Nanobody variants against archaeal ribosomal protein eS6

The target is small ribosomal subunit protein eS6 from Archaea: MTKFKVIISDPKNGTSKVIELEEARATPLIGRRIGEIIDGTIVDMPAYKLLIRGGSDSDGVPMRPNVHGGGRRKVILSGGAGFNPKRKGERRRKTVRGDIITDEIVQINTKIIEKPKKPIEKN

The starting nanobody, numbered sequentially along its chain, is: EVQLLESGGGEVQPGGSLRLSCAASGFTVSSSVMSWYRQAPGKQREWVSVISKEGKTAYAESVKGRFTISRDNAKNTLYLQMSSLRAEDTAVYYCARYNPAKRSPSGFSWGQGTLVTVKP

The two are predicted to dock like this:
């Protein structure tokens, strides 16, 4: 059963909202990439636009925007998601996920980039 | 063997209507989550509409109120009724089946696509 926890951050308010999508409602997000803008209707926020910022799978393995594909890969990191070096210059092989959302993802991080226009702006 | 065959695309004037069909074989359309996607030249494939196994529907904001997804279980066929077509609706439209029981590559099966051109 495909289920996503979608975290929707509002950068203007510094707040966030969590929406869970299951089965049919989750499918529009599968195949999307970090950096893509999605239709807010997917999360019951019509006329909003959301930017996909990242996500993680059930083991907590994070997606990285610079890793191509939809699977886990071992990469050498100097910093960023999934790795904080303990010493100056330290690098490790770490497991990360690529930038494509698959049905193995459990959490998707988004932010609001467009809100609905108010209906009365020409008065 | 899962197959999806789209048809019904063509050229249409703005404000016109088309009905796309997707004949399915190798599975029953009512047993899967079925979707329409589209891809305009130079753009990424985008979601258009979905119908759940239970028949619940959802639409992208850009097509809501103009497009209707439906299926005919006796003919094992998915439809997209498009009306009030606009130039920005010009794209290749894809029928898709989603089955989450498999991990690879994404659980999607795709048709070959049918071209819809809305002439300015």
């Amino acid at each position: 059963m495909t289920k996503f926890k979608v975290i929707i951050s509002d950068p203007k308010n510094g707040t966030s909202k969590v929406i869970e999508l299951e089965e049919a409602r989750a499918t529009p997000l599968i195949g999307r990439r970090i950096g893509e803008i999605i239709d807010g209707t997917i999360v019951d926020m019509p006329a909003y636009k959301l930017l996909i910022r990242g996500g993680s799978d059930s083991d907590g393995v994070p997606m990285r925007p610079n890793v191509h594909g939809g699977g886990r890969r071992k990469v050498i990191l100097s910093g960023g998601a999934g790795f904080n070096p303990k010493r100056k210059g330290e690098r490790r092989r770490k497991t990360v996920r690529g930038d494509i959302i698959t049905d193995e993802i459990v959490q998707i991080n988004t932010k609001i980039i467009e809100k609905p226009k108010k209906p009365i702006e020409k008065n | 063997e899962v197959q999806l065959l789209e048809s019904g695309g063509g050229e249409v004037q703005p404000g016109g209507s088309l009905r796309l069909s997707c004949a399915a074989s190798g599975f029953t359309v009512s047993s899967s989550v079925m979707s329409w996607y589209r891809q305009a030249p130079g753009k990424q494939r985008e979601w258009v509409s979905v119908i759940s196994k239970e028949g619940k529907t959802a639409y992208a904001e850009s097509v809501k109120g103009r497009f209707t997804i439906s299926r005919d279980n006796a003919k094992n066929t998915l439809y997209l009724q498009m009306s009030s077509l606009r130039a920005e609706d010009t794209a290749v439209y894809y029928c898709a089946r989603y089955n989450p029981a498999k991990r690879s590559p994404s659980g999607f099966s795709w048709g070959q696509g049918t071209l819809v051109t809305v002439k300015p």

All structures and effects on binding described here are computed, not measured.

The first variant carries K53E in CDR2, where the binder's Lys53 has no stable contact with the target. The mutation is predicted to be damaging and is dropped. No reliable binding pose emerges, but a carboxylate here may be repelled by the target's nearby Glu23.

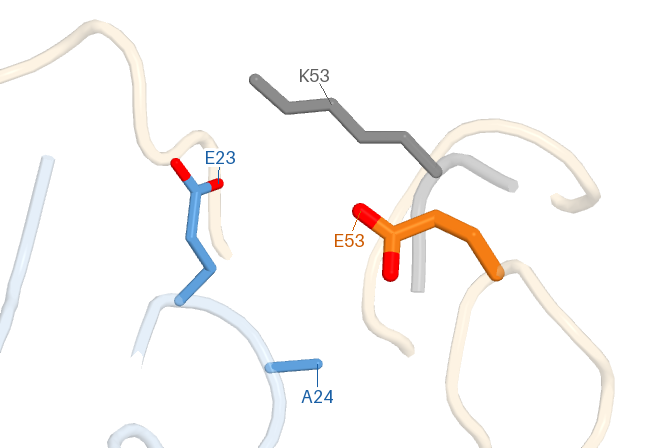
K53E near target Glu23 and Ala24, with the old side chain in gray, the new one in orange and target residues in blue. The close-ups each come from a single predicted structure, whose polar contacts are dashed; the text counts only contacts that most of the models share.

F108D replaces a CDR3 phenylalanine that rests against target Thr27 and Ile30. The prediction is that it is damaging, so Phe108 stays. The new contacts are uncertain, though a small, charged side chain is probably a poor cover for this largely nonpolar patch.

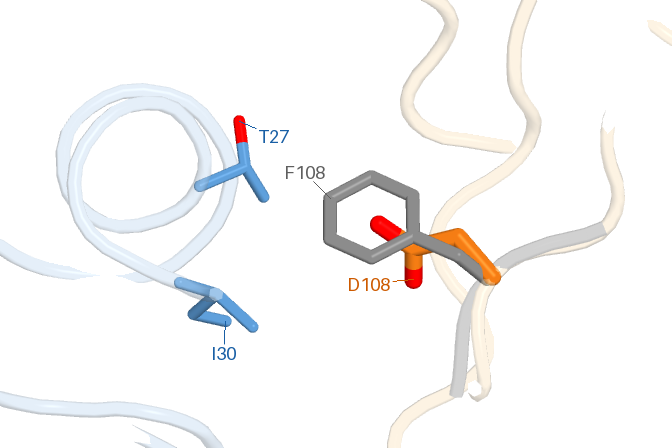
F108D laid onto the earlier design's pose, with target Thr27 and Ile30.

P100K changes a CDR3 proline that only grazes target Thr2 and Asp103. It is predicted to be advantageous, and the variant becomes the best design so far. Lys100 lies against Asp103, where its positive charge plausibly complements the acid. Removing proline may also let the loop adjust.

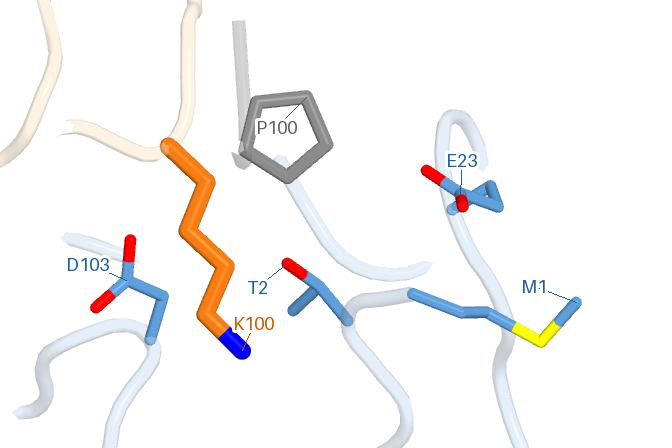
P100K with target Met1, Thr2, Glu23 and Asp103.

With Lys100 carried forward, A58G/A101T alters two alanines: Ala58 in CDR2 brushes target Arg25, and Ala101 in CDR3 brushes target Asp103. The pair is predicted to be damaging and is set aside. No dependable contacts explain the loss, and neither mutation can be singled out.

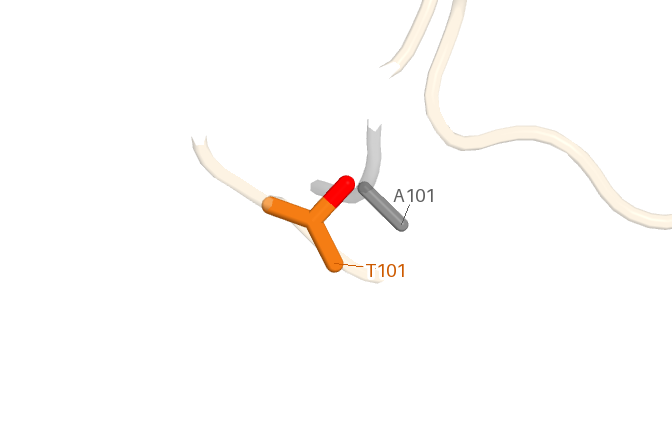
A101T, with no target residue close enough to be drawn.

In CDR1, S35D replaces a serine in marginal contact with target Thr27. This mutation is predicted to be severely damaging and is discarded. The pose is unresolved, but a carboxylate so near the interface might lose its surrounding water without gaining a positive partner.

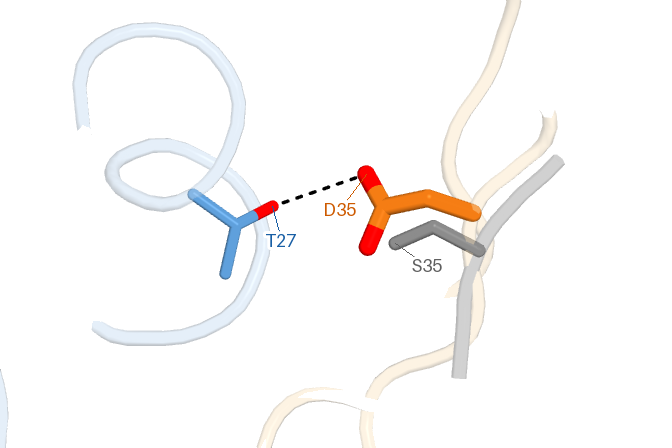
S35D with target Thr27.

S52M/Y98D changes Ser52 in CDR2, which just reaches target Ala24, and Tyr98 in CDR3, which hydrogen-bonds to target Thr2 and Asp103 and lies against Thr27 and Ile30. Together they are predicted to be severely damaging, and neither is kept. The complex cannot be modelled with confidence. Losing the tyrosine's contacts is a likely cause, although the larger methionine may contribute.

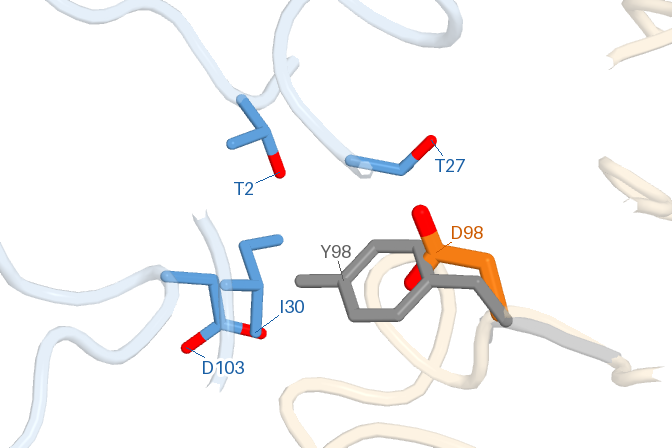
Y98D laid onto the earlier design's pose, with target Thr2, Thr27, Ile30 and Asp103.

K100Q puts a neutral amide in place of the CDR3 lysine that meets target Asp103. A strongly damaging effect is predicted, so Lys100 remains. No trustworthy pose is available, but glutamine keeps much of lysine's length and is still polar, which suggests that the charge matters.

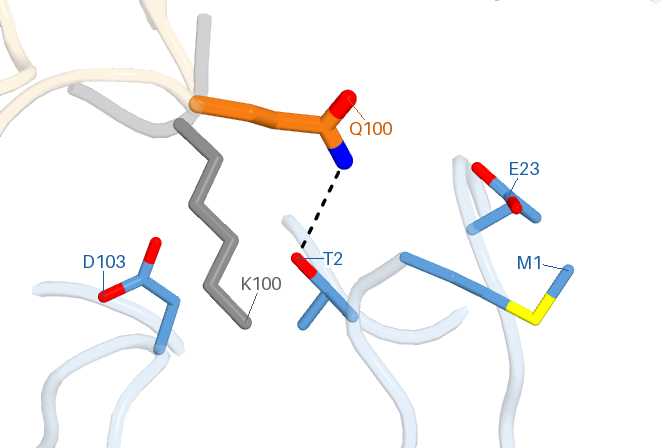
K100Q with target Met1, Thr2, Glu23 and Asp103.

Y98A removes the ring that covers target Thr27 and Ile30, along with the hydrogen bonds to Thr2 and Asp103. On its own it is predicted to be severely damaging, and Tyr98 is retained. The variant has no clear binding mode, presumably because a methyl group can supply neither the packing nor the polar contacts.

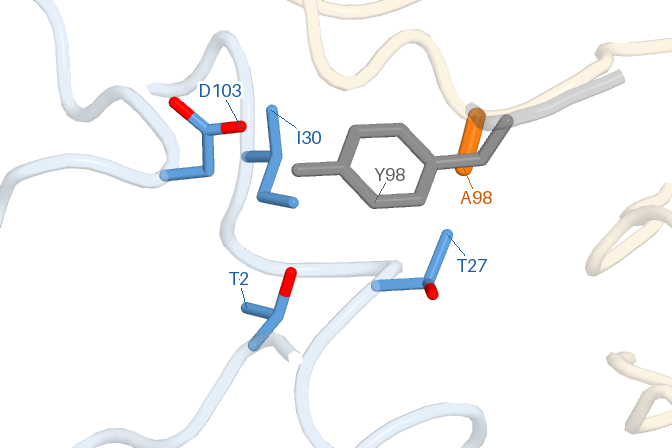
Y98A with target Thr2, Thr27, Ile30 and Asp103.

S52M/K100I places hydrophobic side chains where Ser52 skims target Ala24 and Lys100 meets target Asp103. The combination is predicted to be highly damaging and is dropped. Its contacts are uncertain. Isoleucine, like glutamine, offers the acid no positive charge, but its effect cannot be separated from that of Met52.

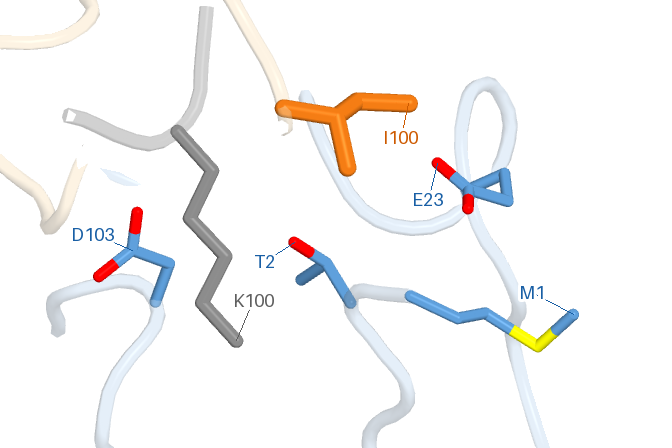
K100I laid onto the earlier design's pose, with target Met1, Thr2, Glu23 and Asp103.

S32N/S52D changes Ser32 in CDR1, which has no lasting target contact, and Ser52, which lightly touches target Ala24. This variant is predicted to be damaging, so both serines stay. It yields no reliable pose. Asp52 might be unwelcome near target Glu23, though Asn32 could also be responsible.

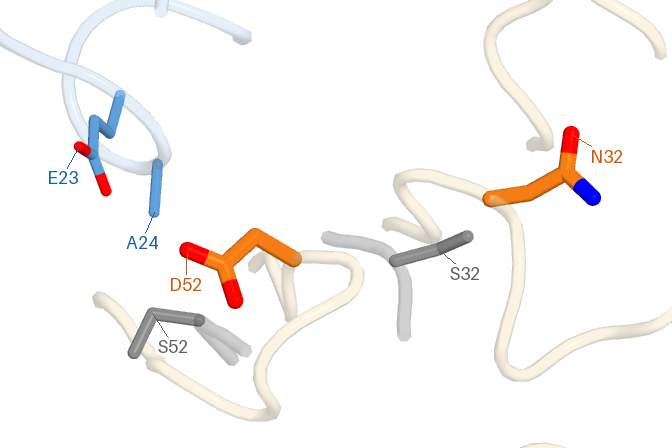
S32N/S52D with target Glu23 and Ala24.

K100D/F108Y reverses the charge beside target Asp103 and adds a hydroxyl to the ring resting on target Thr27 and Ile30. The two CDR3 mutations are predicted to be severely damaging and are not kept. Repulsion between the aspartates is plausible, but the pose is uncertain and this variant cannot apportion the loss.

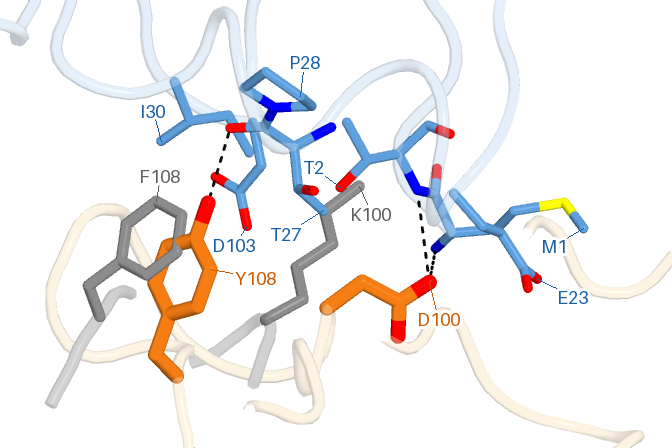
K100D/F108Y with target residues including Thr2, Thr27, Ile30 and Asp103.

F108Y next appears alone, changing only the ring that contacts target Thr27 and Ile30. It too is predicted to be severely damaging, even with Lys100 present, and Phe108 stays. No convincing pose shows why, but the hydroxyl may lack room or a hydrogen-bond partner. The preceding variant therefore says little about Asp100 itself.

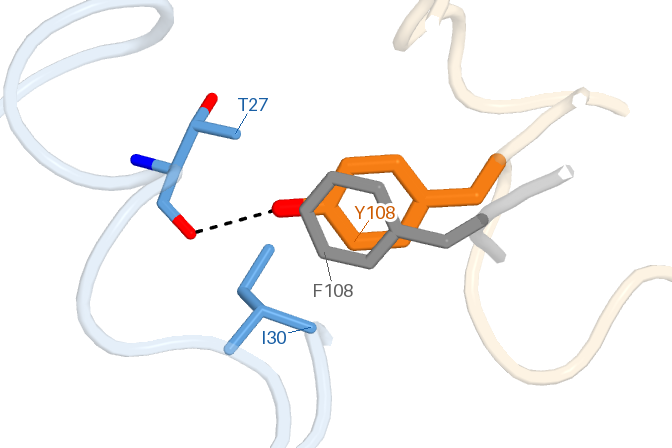
F108Y with target Thr27 and Ile30.

V33I/S106R enlarges a CDR1 valine that sits against target Ala24 and Thr27, and replaces a CDR3 serine with no persistent target contact. The pair is predicted to be advantageous, and both mutations enter the best design so far. Ile33 keeps the valine's contacts and also reaches target Glu23, while Arg106 finds no regular partner. Fuller packing is the visible explanation, but arginine could help through longer-range attraction to acidic target residues, so neither earns the credit alone.

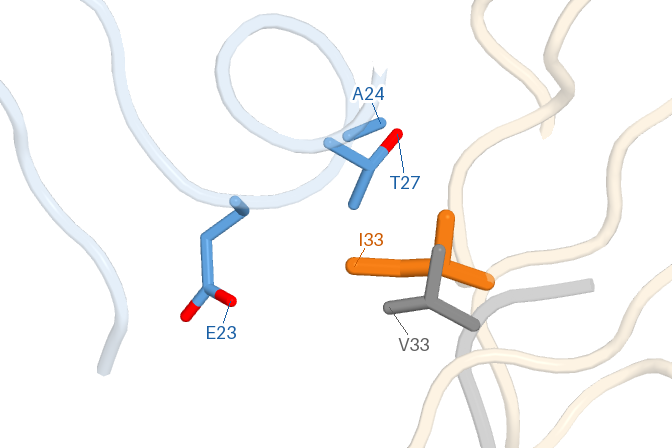
V33I with target Glu23, Ala24 and Thr27.

A58Y puts an aromatic ring in CDR2, where alanine scarcely reaches target Arg25. An advantageous effect is predicted, and Tyr58 joins the best design so far. It packs against Arg25, whose long side chain and flat, charged tip generally suit an aromatic neighbour. This apparently outweighs a cost elsewhere: the binder's framework Glu61 loses a backbone hydrogen bond to target Asp39 and its contact with target Pro46.

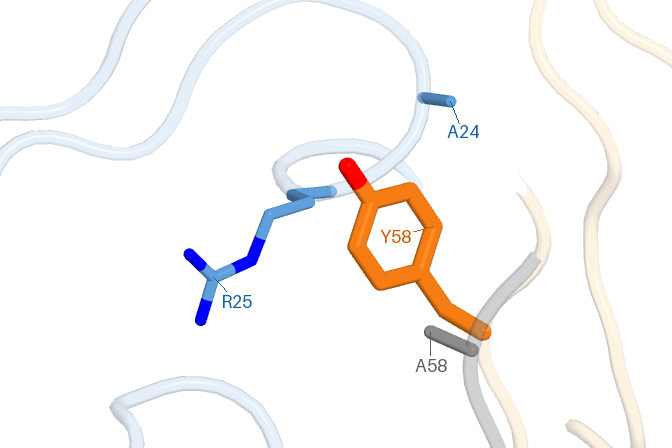
A58Y with target Ala24 and Arg25.

V50Y introduces another CDR2 tyrosine, in place of a valine that lies against target Ala24. It is predicted to be severely damaging, and Val50 is retained. Tyr50 touches target Ala24, Arg25 and Pro28 and hydrogen-bonds to the Arg25 backbone, while binder Arg45 gains a backbone hydrogen bond to target Arg32. Binder Glu61, however, moves away from the like-charged target Asp39 and loses hydrogen bonds to target Thr41 and the Ala47 backbone. The contacts alone do not explain so large a loss, but the bulky ring may force the nanobody to sit differently.

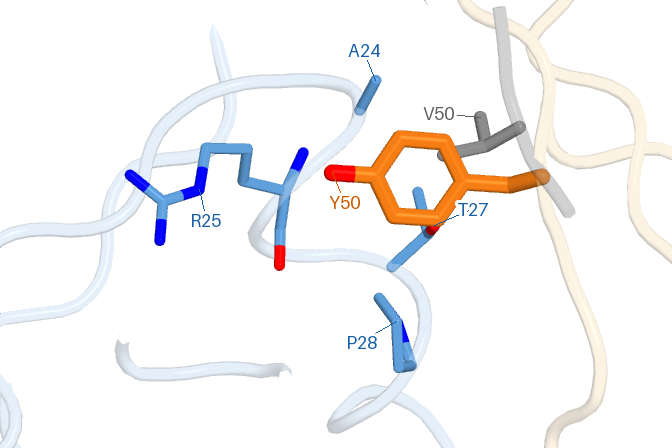
V50Y with target Ala24, Arg25, Thr27 and Pro28.

Y98A/S104N removes the tyrosine that engages target Thr2, Thr27, Ile30 and Asp103, and changes a CDR3 serine with no stable target contact. The variant is predicted to be severely damaging and is discarded. Neither new residue holds a contact. Binder Phe108 gains one with target Thr27, but binder Lys100 and Glu61 lose their hydrogen bonds to the backbones of target Asp103 and Ala47, respectively. Given its earlier effect alone, Y98A is probably enough to account for the result.

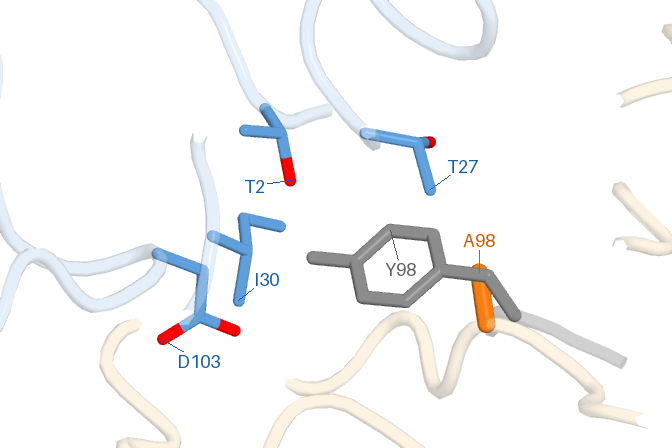
Y98A with target Thr2, Thr27, Ile30 and Asp103.

The best design overall carries V33I/A58Y/P100K/S106R. This combination is predicted to be strongly advantageous relative to the start, and its interface is modelled with moderate confidence.

Its sequence is: EVQLLESGGGEVQPGGSLRLSCAASGFTVSSSIMSWYRQAPGKQREWVSVISKEGKTYYAESVKGRFTISRDNAKNTLYLQMSSLRAEDTAVYYCARYNKAKRSPRGFSWGQGTLVTVKP

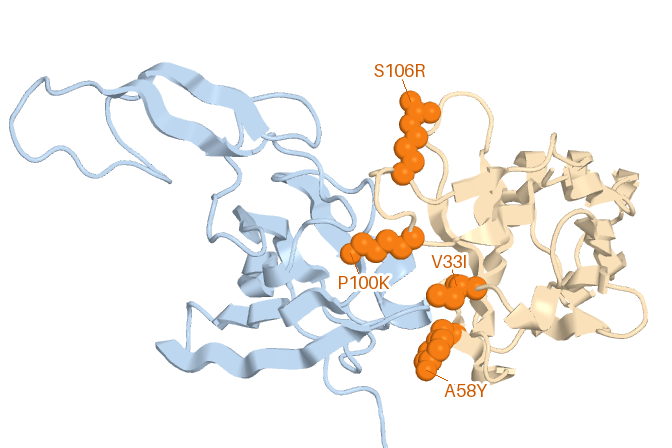
The final complex, with the target in pale blue, the binder in pale orange and side chains that differ from the start as orange spheres.

Against this target, the predictions favor a binder that covers the helical residues Ala24, Arg25, Thr27 and Pro28, and the adjoining Ile30, with closely fitted side chains. On the binder, that means an aromatic ring at 58 against Arg25, a compact valine at 50 against Ala24, and phenylalanine at 108 against Ile30. Isoleucine suits position 33, although its benefit is seen only together with Arg106. Framework Trp47 covers target Pro28 and Ile42, and framework Glu61 supplies hydrogen bonds, but neither is tested by mutation.

In CDR3, the predictions favor Tyr98, which combines packing with hydrogen bonds to target Thr2 and Asp103, and a positively charged Lys100 beside that same aspartate. They disfavor removing the ring at 98 or the charge at 100, placing tyrosine at 50 or 108, and introducing acids at 35, 53 or 108. Added bulk appears useful where it extends a light contact, and costly where a smaller side chain already fits and the larger one may shift the binder.